Mutational analysis of a nanobody designed against a DUF2384 protein

The target was a DUF2384 domain-containing protein from Pseudomonadota, possibly only one domain of it, and the binder was a 114-residue nanobody.

Target sequence: MNYKRIFLAGPLERIRMVKEGLPAAQAKQIIADLDMPINTAGWLVHVPVSTFNRKVKNSEVLAPDVSERFLGLAKLIGQVQAMVEESGNPEGFNAKLWTARWLNEPLPAFGGAAPVELMDTMEGQALVSTTLARMQSGAYA

Starting nanobody: QVQLVESGGGLVQAGGSLRLSCAASGSISKDSVSGWYRQAPGKQRELVAAIIGDVVTLYADSVKGRFTLSRDNAKNTVYLQMNSLKPEDTAVYYCNVMDKEDYWGQGTQVTVSS

Computed backbone of the complex, before any changes:
Amino acid sequence: MNYKRIFLAGPLERIRMVKEGLPAAQAKQIIADLDMPINTAGWLVHVPVSTFNRKVKNSEVLAPDVSERFLGLAKLIGQVQAMVEESGNPEGFNAKLWTARWLNEPLPAFGGAAPVELMDTMEGQALVSTTLARMQSGAYA
Amino acid sequence: QVQLVESGGGLVQAGGSLRLSCAASGSISKDSVSGWYRQAPGKQRELVAAIIGDVVTLYADSVKGRFTLSRDNAKNTVYLQMNSLKPEDTAVYYCNVMDKEDYWGQGTQVTVSS
Repeated sequence: MNYKRIFLAGPLERIRMVKEGLPAAQAKQIIADLDMPINTAGWLVHVPVSTFNRKVKNSEVLAPDVSERFLGLAKLIGQVQAMVEESGNPEGFNAKLWTARWLNEPLPAFGGAAPVELMDTMEGQALVSTTLARMQSGAYA
Repeated sequence: QVQLVESGGGLVQAGGSLRLSCAASGSISKDSVSGWYRQAPGKQRELVAAIIGDVVTLYADSVKGRFTLSRDNAKNTVYLQMNSLKPEDTAVYYCNVMDKEDYWGQGTQVTVSS
């Protein structure tokens, strides 16, 4: 999955991806890339783990609401990657690993909640993305 | 195996400045993420500043404009220049370096008196 491309995609392309449904295998890849325990991922999938695993095995797509939540995570990884590549493109930077760390660490701005806890709603995802962008020093003053 | 040693903490009056240093015992990849976290008593650890691969610097909103993070790759050292210090900045400051492994210092106390 190309996370930067998802981040840079126009909103109509992302809406189309949501309506078509994200393949369960791609959601599994996002969970793995963020080093997310399957129980934490349960907040996002809203189905039993056995149901999710069956959808992966059978090459099924996820429901639109679940797909939208996972595309939001993919978009956030892509935002980190794009931020770094636009600034200099250091060889070997692991956007997935850093995003996983940041998503799981409590933030005072969120009242001590971790950003990942806000990723299950669209308002939460917008807040997380904006918060990340505000942290960056001065490149687009 | 990399060990991180922080220095430069101490007691300072509000409005003052401190410079924290974090020296690594081994080579740090220039592609790593280096930075500082802090934890005040009874509070959760929070990210203060991070430098990603020498190209992007991130700051917590509470310190932006007052703190400056830098990295000297030749010395394997990360610096946090802290200006206009406030009592709310009182905490233990931890150096962190992340690449394939996650390395932490033991912490250095910063105390800002009013």

The site comprised the target's helical residues V80, M83, V84, S87, L97, W98, R101, W102, R134 and M135, together with neighbouring loops that included F93, E105, Q136 and S137. Both chains are numbered sequentially, without an antibody numbering scheme. All structures and binding effects were computed rather than measured, and may be mistaken. Each mutant was made from and compared with the best design so far, the incumbent, which was initially the starting nanobody.

1. The mutation M to E at position 98 replaced a CDR3 methionine that lay against target L97, W98 and R101. Predicted binding was much weaker, and the mutation was dropped. No reliable complex emerged. Although glutamate might pair with arginine, a charge beside leucine and tryptophan was probably a poor substitute for nonpolar contact.

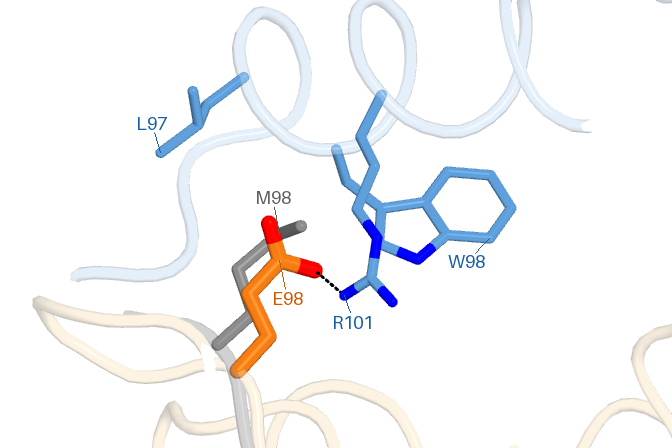
M to E at position 98, with the old side chain gray, the new one orange, and target L97, W98 and R101 blue. In every panel, a dashed line is a polar contact in that particular model; a bond that most other predictions lack is treated as absent in the text.

2. D to Y at position 102, in CDR3, altered the aspartate that formed a salt bridge with target R101. The mutant scored far below the incumbent. It could not be placed with confidence, which suggested that the charge pair mattered or that the bulkier ring did not fit.

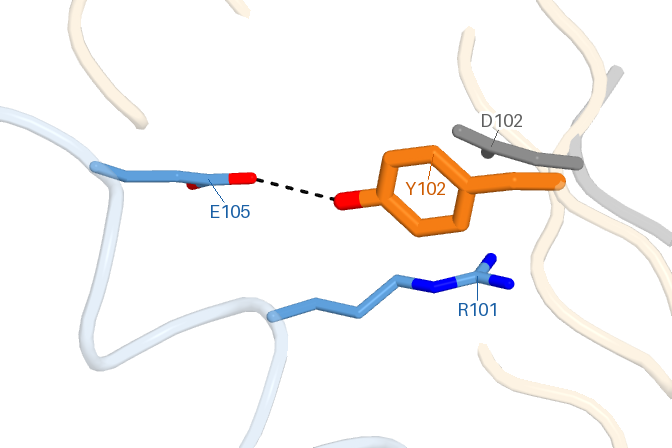
D to Y at position 102, with target R101 and E105.

3. Two CDR2 mutations were combined, V to L at position 56 and L to I at position 58. Binder V56 had touched target M83, V84 and Q136, and binder L58 target W98, M135 and Q136. The modelled interface deteriorated, and neither was kept. The new L56 additionally reached target S87, but I58 lost target Q136. Isoleucine branches nearer the backbone and may have fitted less well, although the pair was not separated.

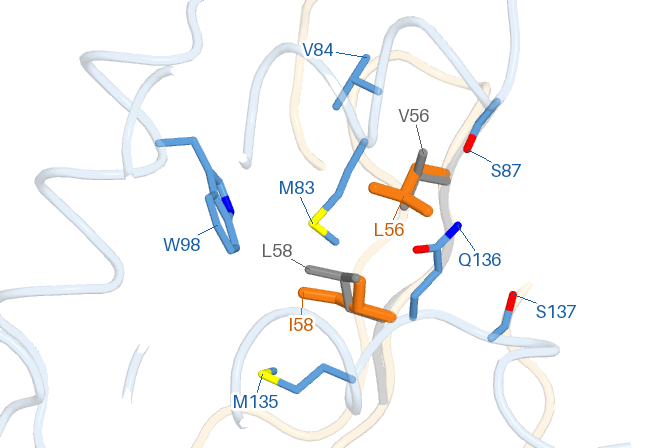
V to L at position 56 and L to I at position 58, with target M83, V84, S87, W98, M135 and Q136.

4. I to M at position 52 accompanied T to I at position 57, both in CDR2. The isoleucine had rested on target V84 and F93, and the threonine had shared a backbone hydrogen bond with target S137. The pair was predicted to be strongly deleterious. With no dependable model, the loss could not be assigned to the more flexible methionine or to the missing hydroxyl.

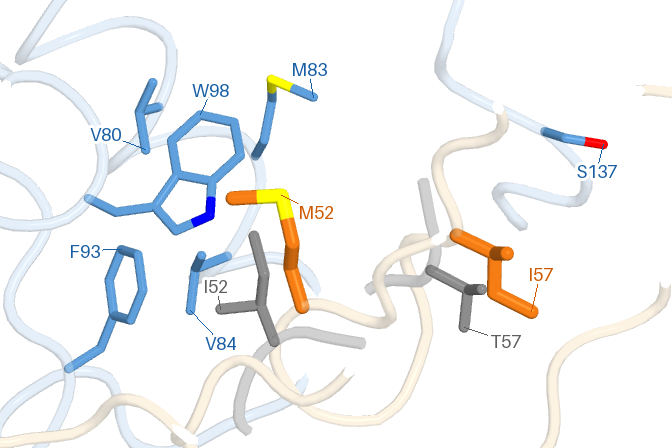
I to M at position 52 and T to I at position 57, with target V84, F93, W98 and S137.

5. L to T at position 58 changed only the leucine lying against target W98, M135 and Q136. Predicted binding became far weaker. The mutant's placement was uncertain, but a shorter, more polar side chain probably covered the tryptophan and methionine less well.

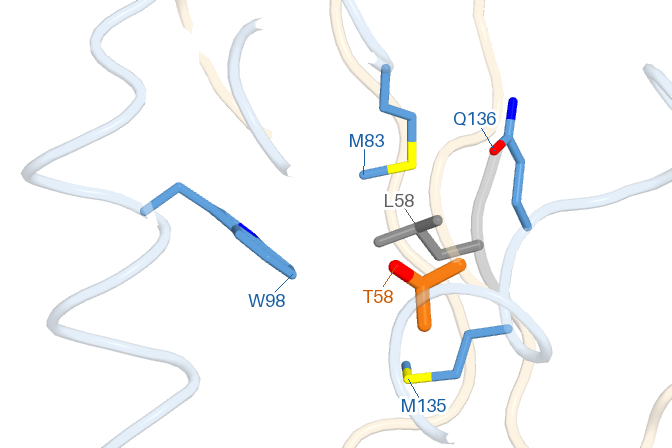
L to T at position 58, laid onto the earlier design's pose, with target M83, W98, M135 and Q136.

6. Y to H at position 59 in CDR2 was paired with N to F at position 96 in CDR3. The tyrosine had touched target S137 and hydrogen-bonded backbone to backbone with target M135, while the asparagine had hydrogen-bonded to target R101. This mutant scored well below the incumbent and gave no trustworthy complex. Phenylalanine cannot replace the asparagine's bond, though the histidine may also have contributed.

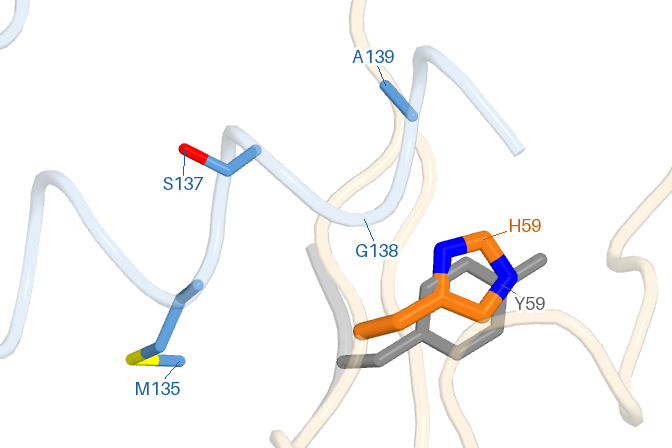
Y to H at position 59, with target M135, S137, G138 and A139.

7. D to K at position 31 reversed the charge of a CDR1 residue touching target P90, E91 and G92. It was predicted to be neutral, and the incumbent stayed. The lysine retained only target G92 and formed no salt bridge with target E91, while framework Y37 gained contact with target E105. Charge at this position apparently mattered little.

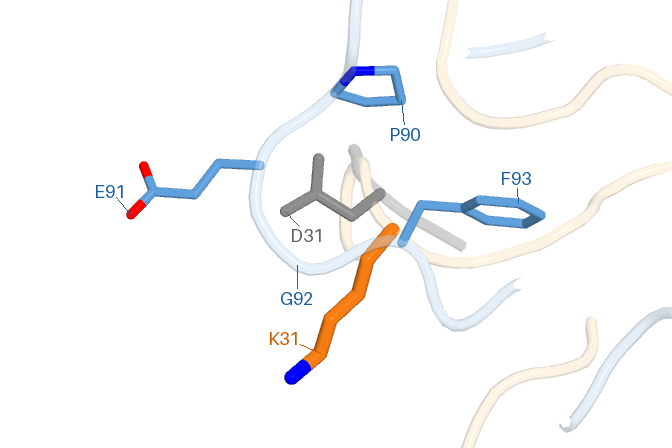
D to K at position 31, with target P90, E91, G92 and F93.

8. D to A at position 54 replaced a CDR2 aspartate with no persistent target contact. The modelled interface improved, and the mutant became the incumbent. The alanine made no persistent contact either. Elsewhere, binder Y37 came to touch and hydrogen-bond with target E105, binder R45 lost its salt bridge to that residue, and binder V55 left target G88. An effect on loop shape or charge was possible, but the contacts gave no clear explanation.

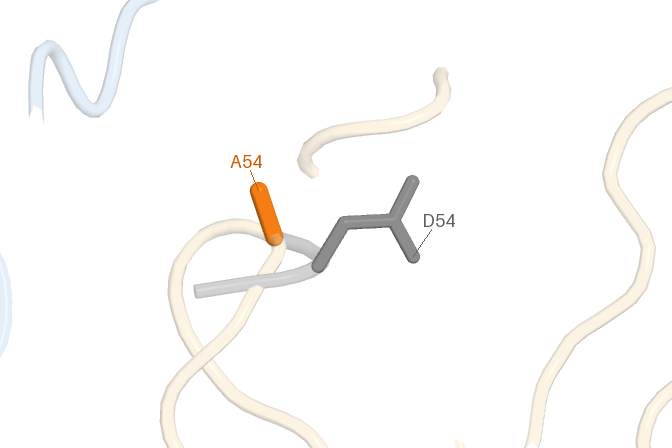
D to A at position 54, with no target residue close enough to be drawn.

9. I to E at position 52 was combined with L to M at position 58. In the incumbent, the isoleucine touched target V84, F93 and W98, and the leucine target W98, M135 and Q136. Predicted binding was much weaker, and no binding arrangement was well supported. Burying a carboxylate among nonpolar residues was a plausible cause, but the methionine was not tested alone.

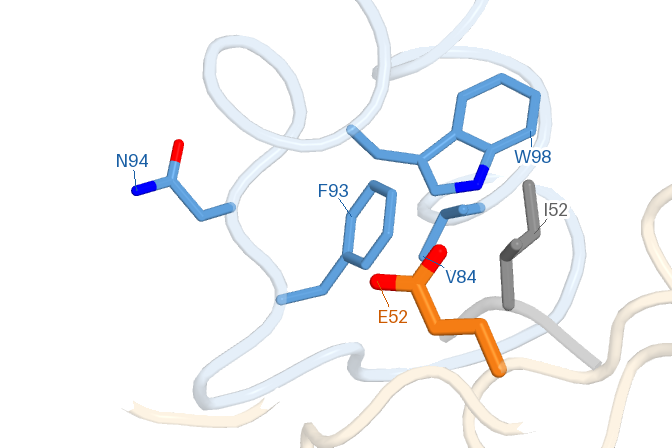
I to E at position 52, laid onto the earlier design's pose, with target V84, F93, N94 and W98.

10. D to E at position 31 came with Y to M at position 59. The aspartate had touched target E91 and G92, and the tyrosine had met target S137 and bonded to the backbone of target M135. The modelled interface deteriorated sharply. Binder E31 kept only target G92, whereas binder M59 preserved both of the tyrosine's interactions. So small a change in contacts did not account for the loss.

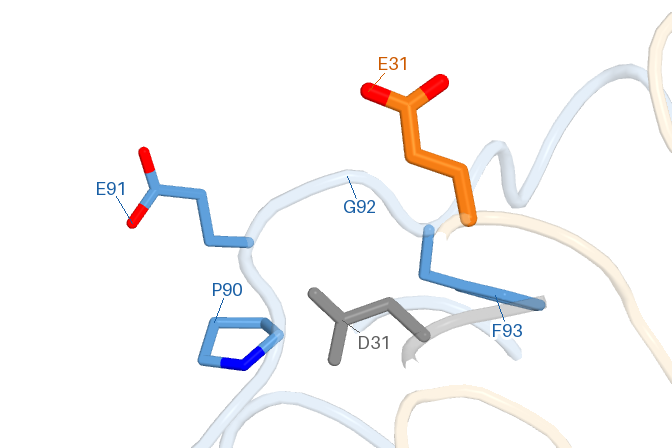
D to E at position 31, with target P90, E91, G92 and F93.

11. V to L at position 55 and N to V at position 96 altered a CDR2 contact with target S87 and a hydrogen bond to target R101, respectively. The mutant scored far below the incumbent. The leucine still met target S87, but the valine made no lasting contact. Binder Y37 also lost its bond to target R101 and binder M98 left target W98, although the backbone of binder D99 gained a bond to the arginine. Disruption around that arginine was the likelier cause, without being isolated.

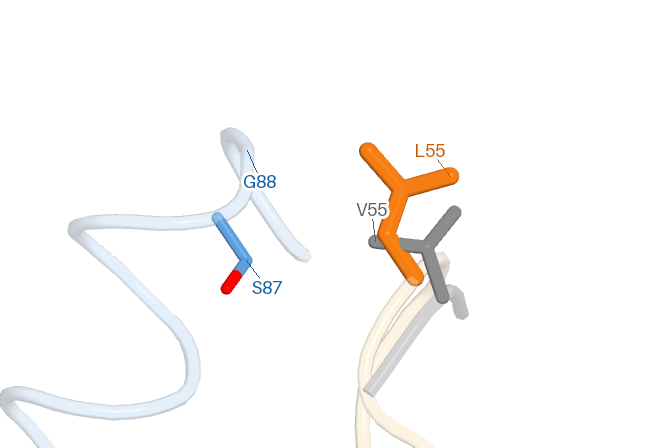
V to L at position 55, with target S87 and G88.

12. T to D at position 57 replaced the threonine whose backbone bonded to that of target S137. The mutation was predicted to be highly deleterious. The bond survived, so the contacts did not explain this. Threonine favors extended backbones more than aspartate does, and may have helped hold this segment in shape.

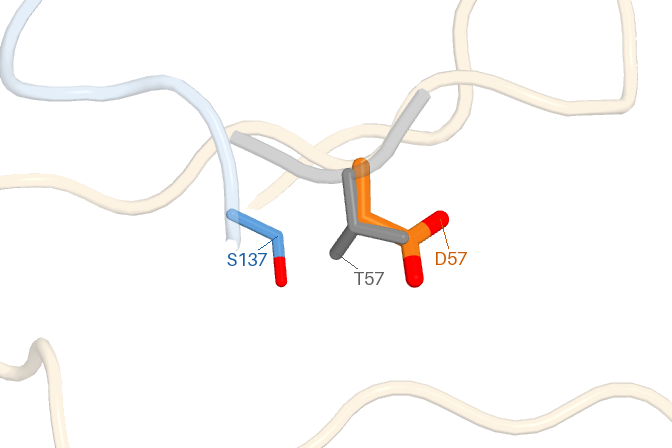
T to D at position 57, with target S137.

13. D to S at position 31 was joined by D to R at position 99 in CDR3. The former aspartate had touched target E91 and G92, and the latter had only grazed target L97. Predicted binding was far weaker, and the complex could not be modelled reliably. Added positive charge in the loop facing target R101 may have been unfavorable, but the serine's share was unknown.

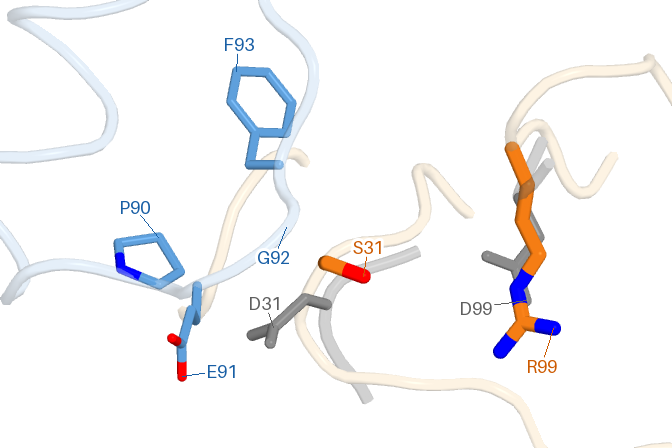
D to S at position 31 and D to R at position 99, with target P90, E91, G92 and F93.

14. V to S at position 33 in CDR1 was paired with V to S at position 55. The first valine had contacted target F93 and W98, and the second target S87. The mutant scored above the incumbent and replaced it. Binder S33 only brushed target W98, while binder S55 hydrogen-bonded to the backbone of target S87. Binder R45 regained its salt bridge with target E105 as binder Y37 withdrew from it. The serine's new bond may have helped, although neither mutation was tested separately.

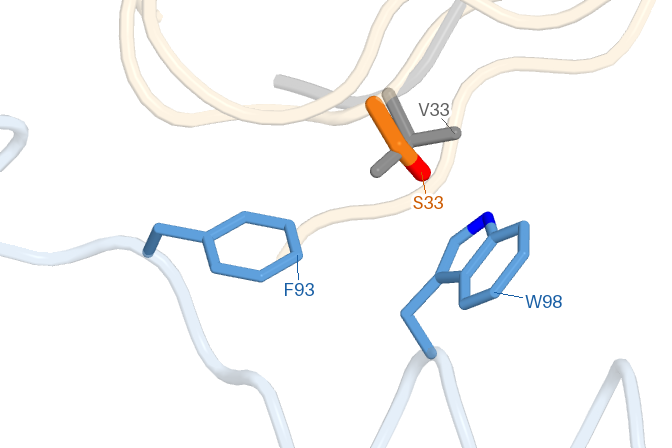
V to S at position 33, with target F93 and W98.

15. D to H at position 31 and L to W at position 58 replaced residues touching, respectively, target G92 and target W98, M135 and Q136. The modelled interface deteriorated severely, leaving no credible placement. Tryptophan may have been too large for the leucine's space, though an effect of the histidine could not be excluded.

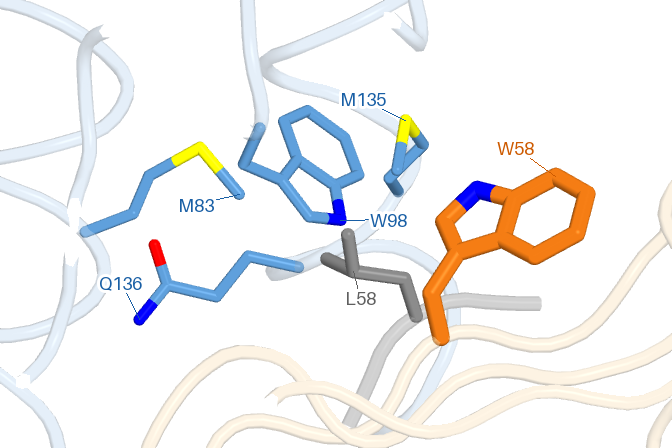
L to W at position 58, with target M83, W98, M135 and Q136.

16. M to F at position 98 came with D to G at position 99. The methionine by then touched target L97 and R101, and the aspartate lay at the fringe of target L97. The pair was predicted to be beneficial and was carried forward. The phenylalanine met target L97 and R101 and restored contact with target W98, while the glycine remained marginal. Binder Y37 again touched and bonded to target E105, and binder R45 lost both its salt bridge there and its like-charge proximity to target R101. An aromatic ring plausibly suited this patch, but glycine's flexibility or the relieved repulsion could also have contributed.

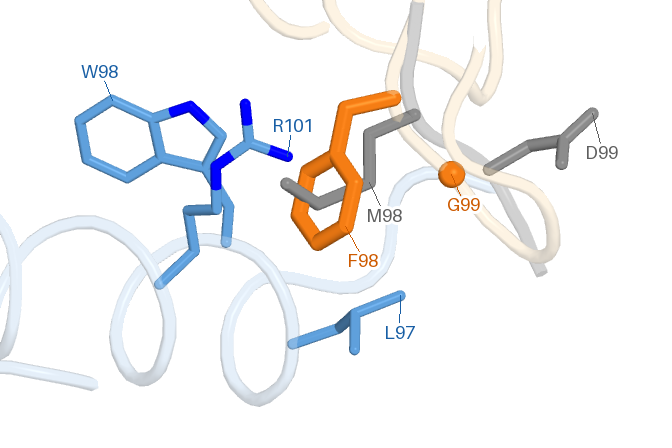
M to F at position 98 and D to G at position 99, with target L97, W98 and R101.

17. G to A at position 53 in CDR2 was combined with G to L at position 99. The first glycine had skimmed target V84 and F93, and the second target L97. Predicted binding was weaker, and both glycines were retained. The alanine pressed more fully against target V84 and F93, the leucine stayed peripheral, and binder D102 gained nonpolar contact with target R101. These additions did not explain the decline; either loop may have benefited from glycine's backbone freedom.

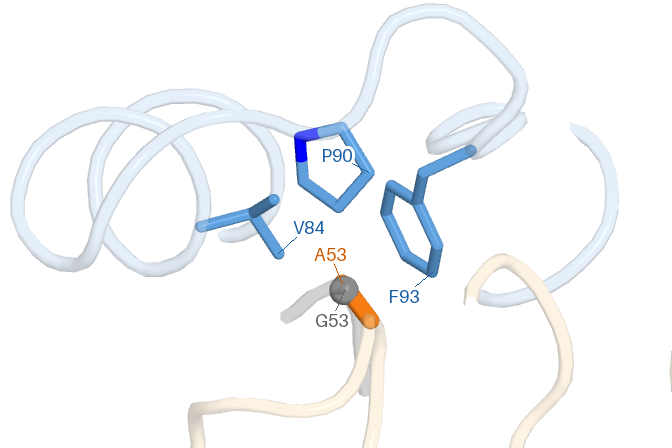
G to A at position 53, with target V84, P90 and F93.

18. L to P at position 58 accompanied F to I at position 98. The leucine had lain against target W98, M135 and Q136, and the phenylalanine against target L97, W98 and R101. The mutant scored far below the incumbent, with no dependable structure. Proline may have distorted the segment bonded to the target's backbone, and isoleucine may have covered less surface than the ring; their effects were not separated.

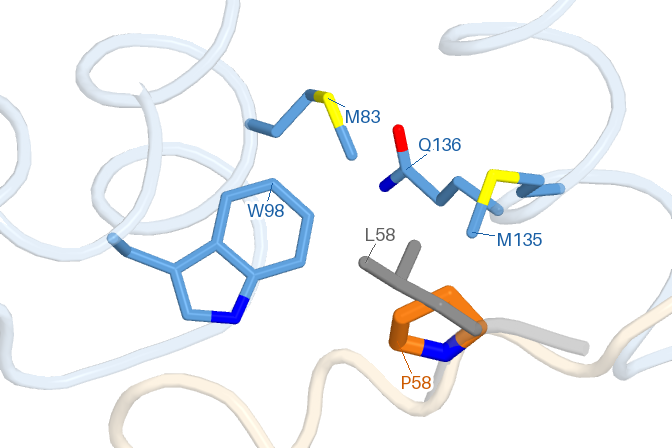
L to P at position 58, with target M83, W98, M135 and Q136.

The best design overall was mutant 16, which carried V to S at positions 33 and 55, D to A at position 54, M to F at position 98 and D to G at position 99. Its interface was modelled with confidence, and its predicted binding was far stronger than that of the starting nanobody.

Final nanobody: QVQLVESGGGLVQAGGSLRLSCAASGSISKDSSSGWYRQAPGKQRELVAAIIGASVTLYADSVKGRFTLSRDNAKNTVYLQMNSLKPEDTAVYYCNVFGKEDYWGQGTQVTVSS

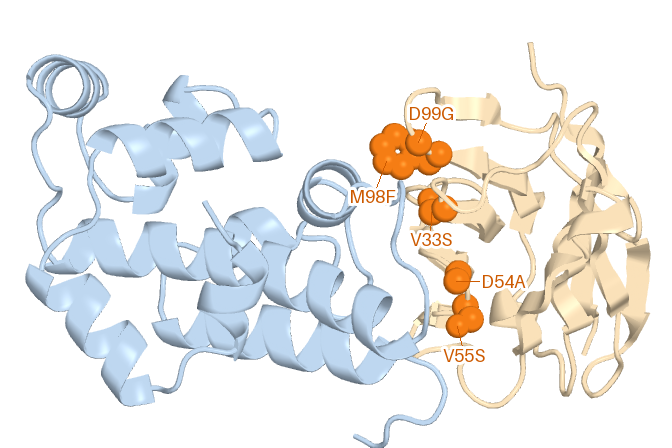
The whole final complex, with the target pale blue, the binder pale orange and side chains that differ from the start as orange spheres.

The predictions favored a fitted nonpolar centre: binder I52 against target V84, F93 and W98, binder V56 against target M83 and V84, binder L58 against target W98 and M135, and binder F98 against target L97, W98 and R101. Around it they favored polar partners for target R101, namely binder Y37, N96 and the acidic D102. They also favored keeping binder T57 and Y59, whose backbones paired with target S137 and M135, alongside binder K64, which bonded to the backbone of target R134 and Q136. Alanine was preferred to aspartate at binder position 54, while the serines at 33 and 55 and the F98 and G99 combination were supported only as pairs.

The clearest changes to avoid, on these predictions, were glutamate at binder position 98, threonine at 58, aspartate at 57 and tyrosine at 102, each strongly deleterious alone. Replacing binder I52 or N96 was disfavored only in double mutants, but every mutant that disturbed binder L58, whether by size, shape or polarity, scored below its incumbent.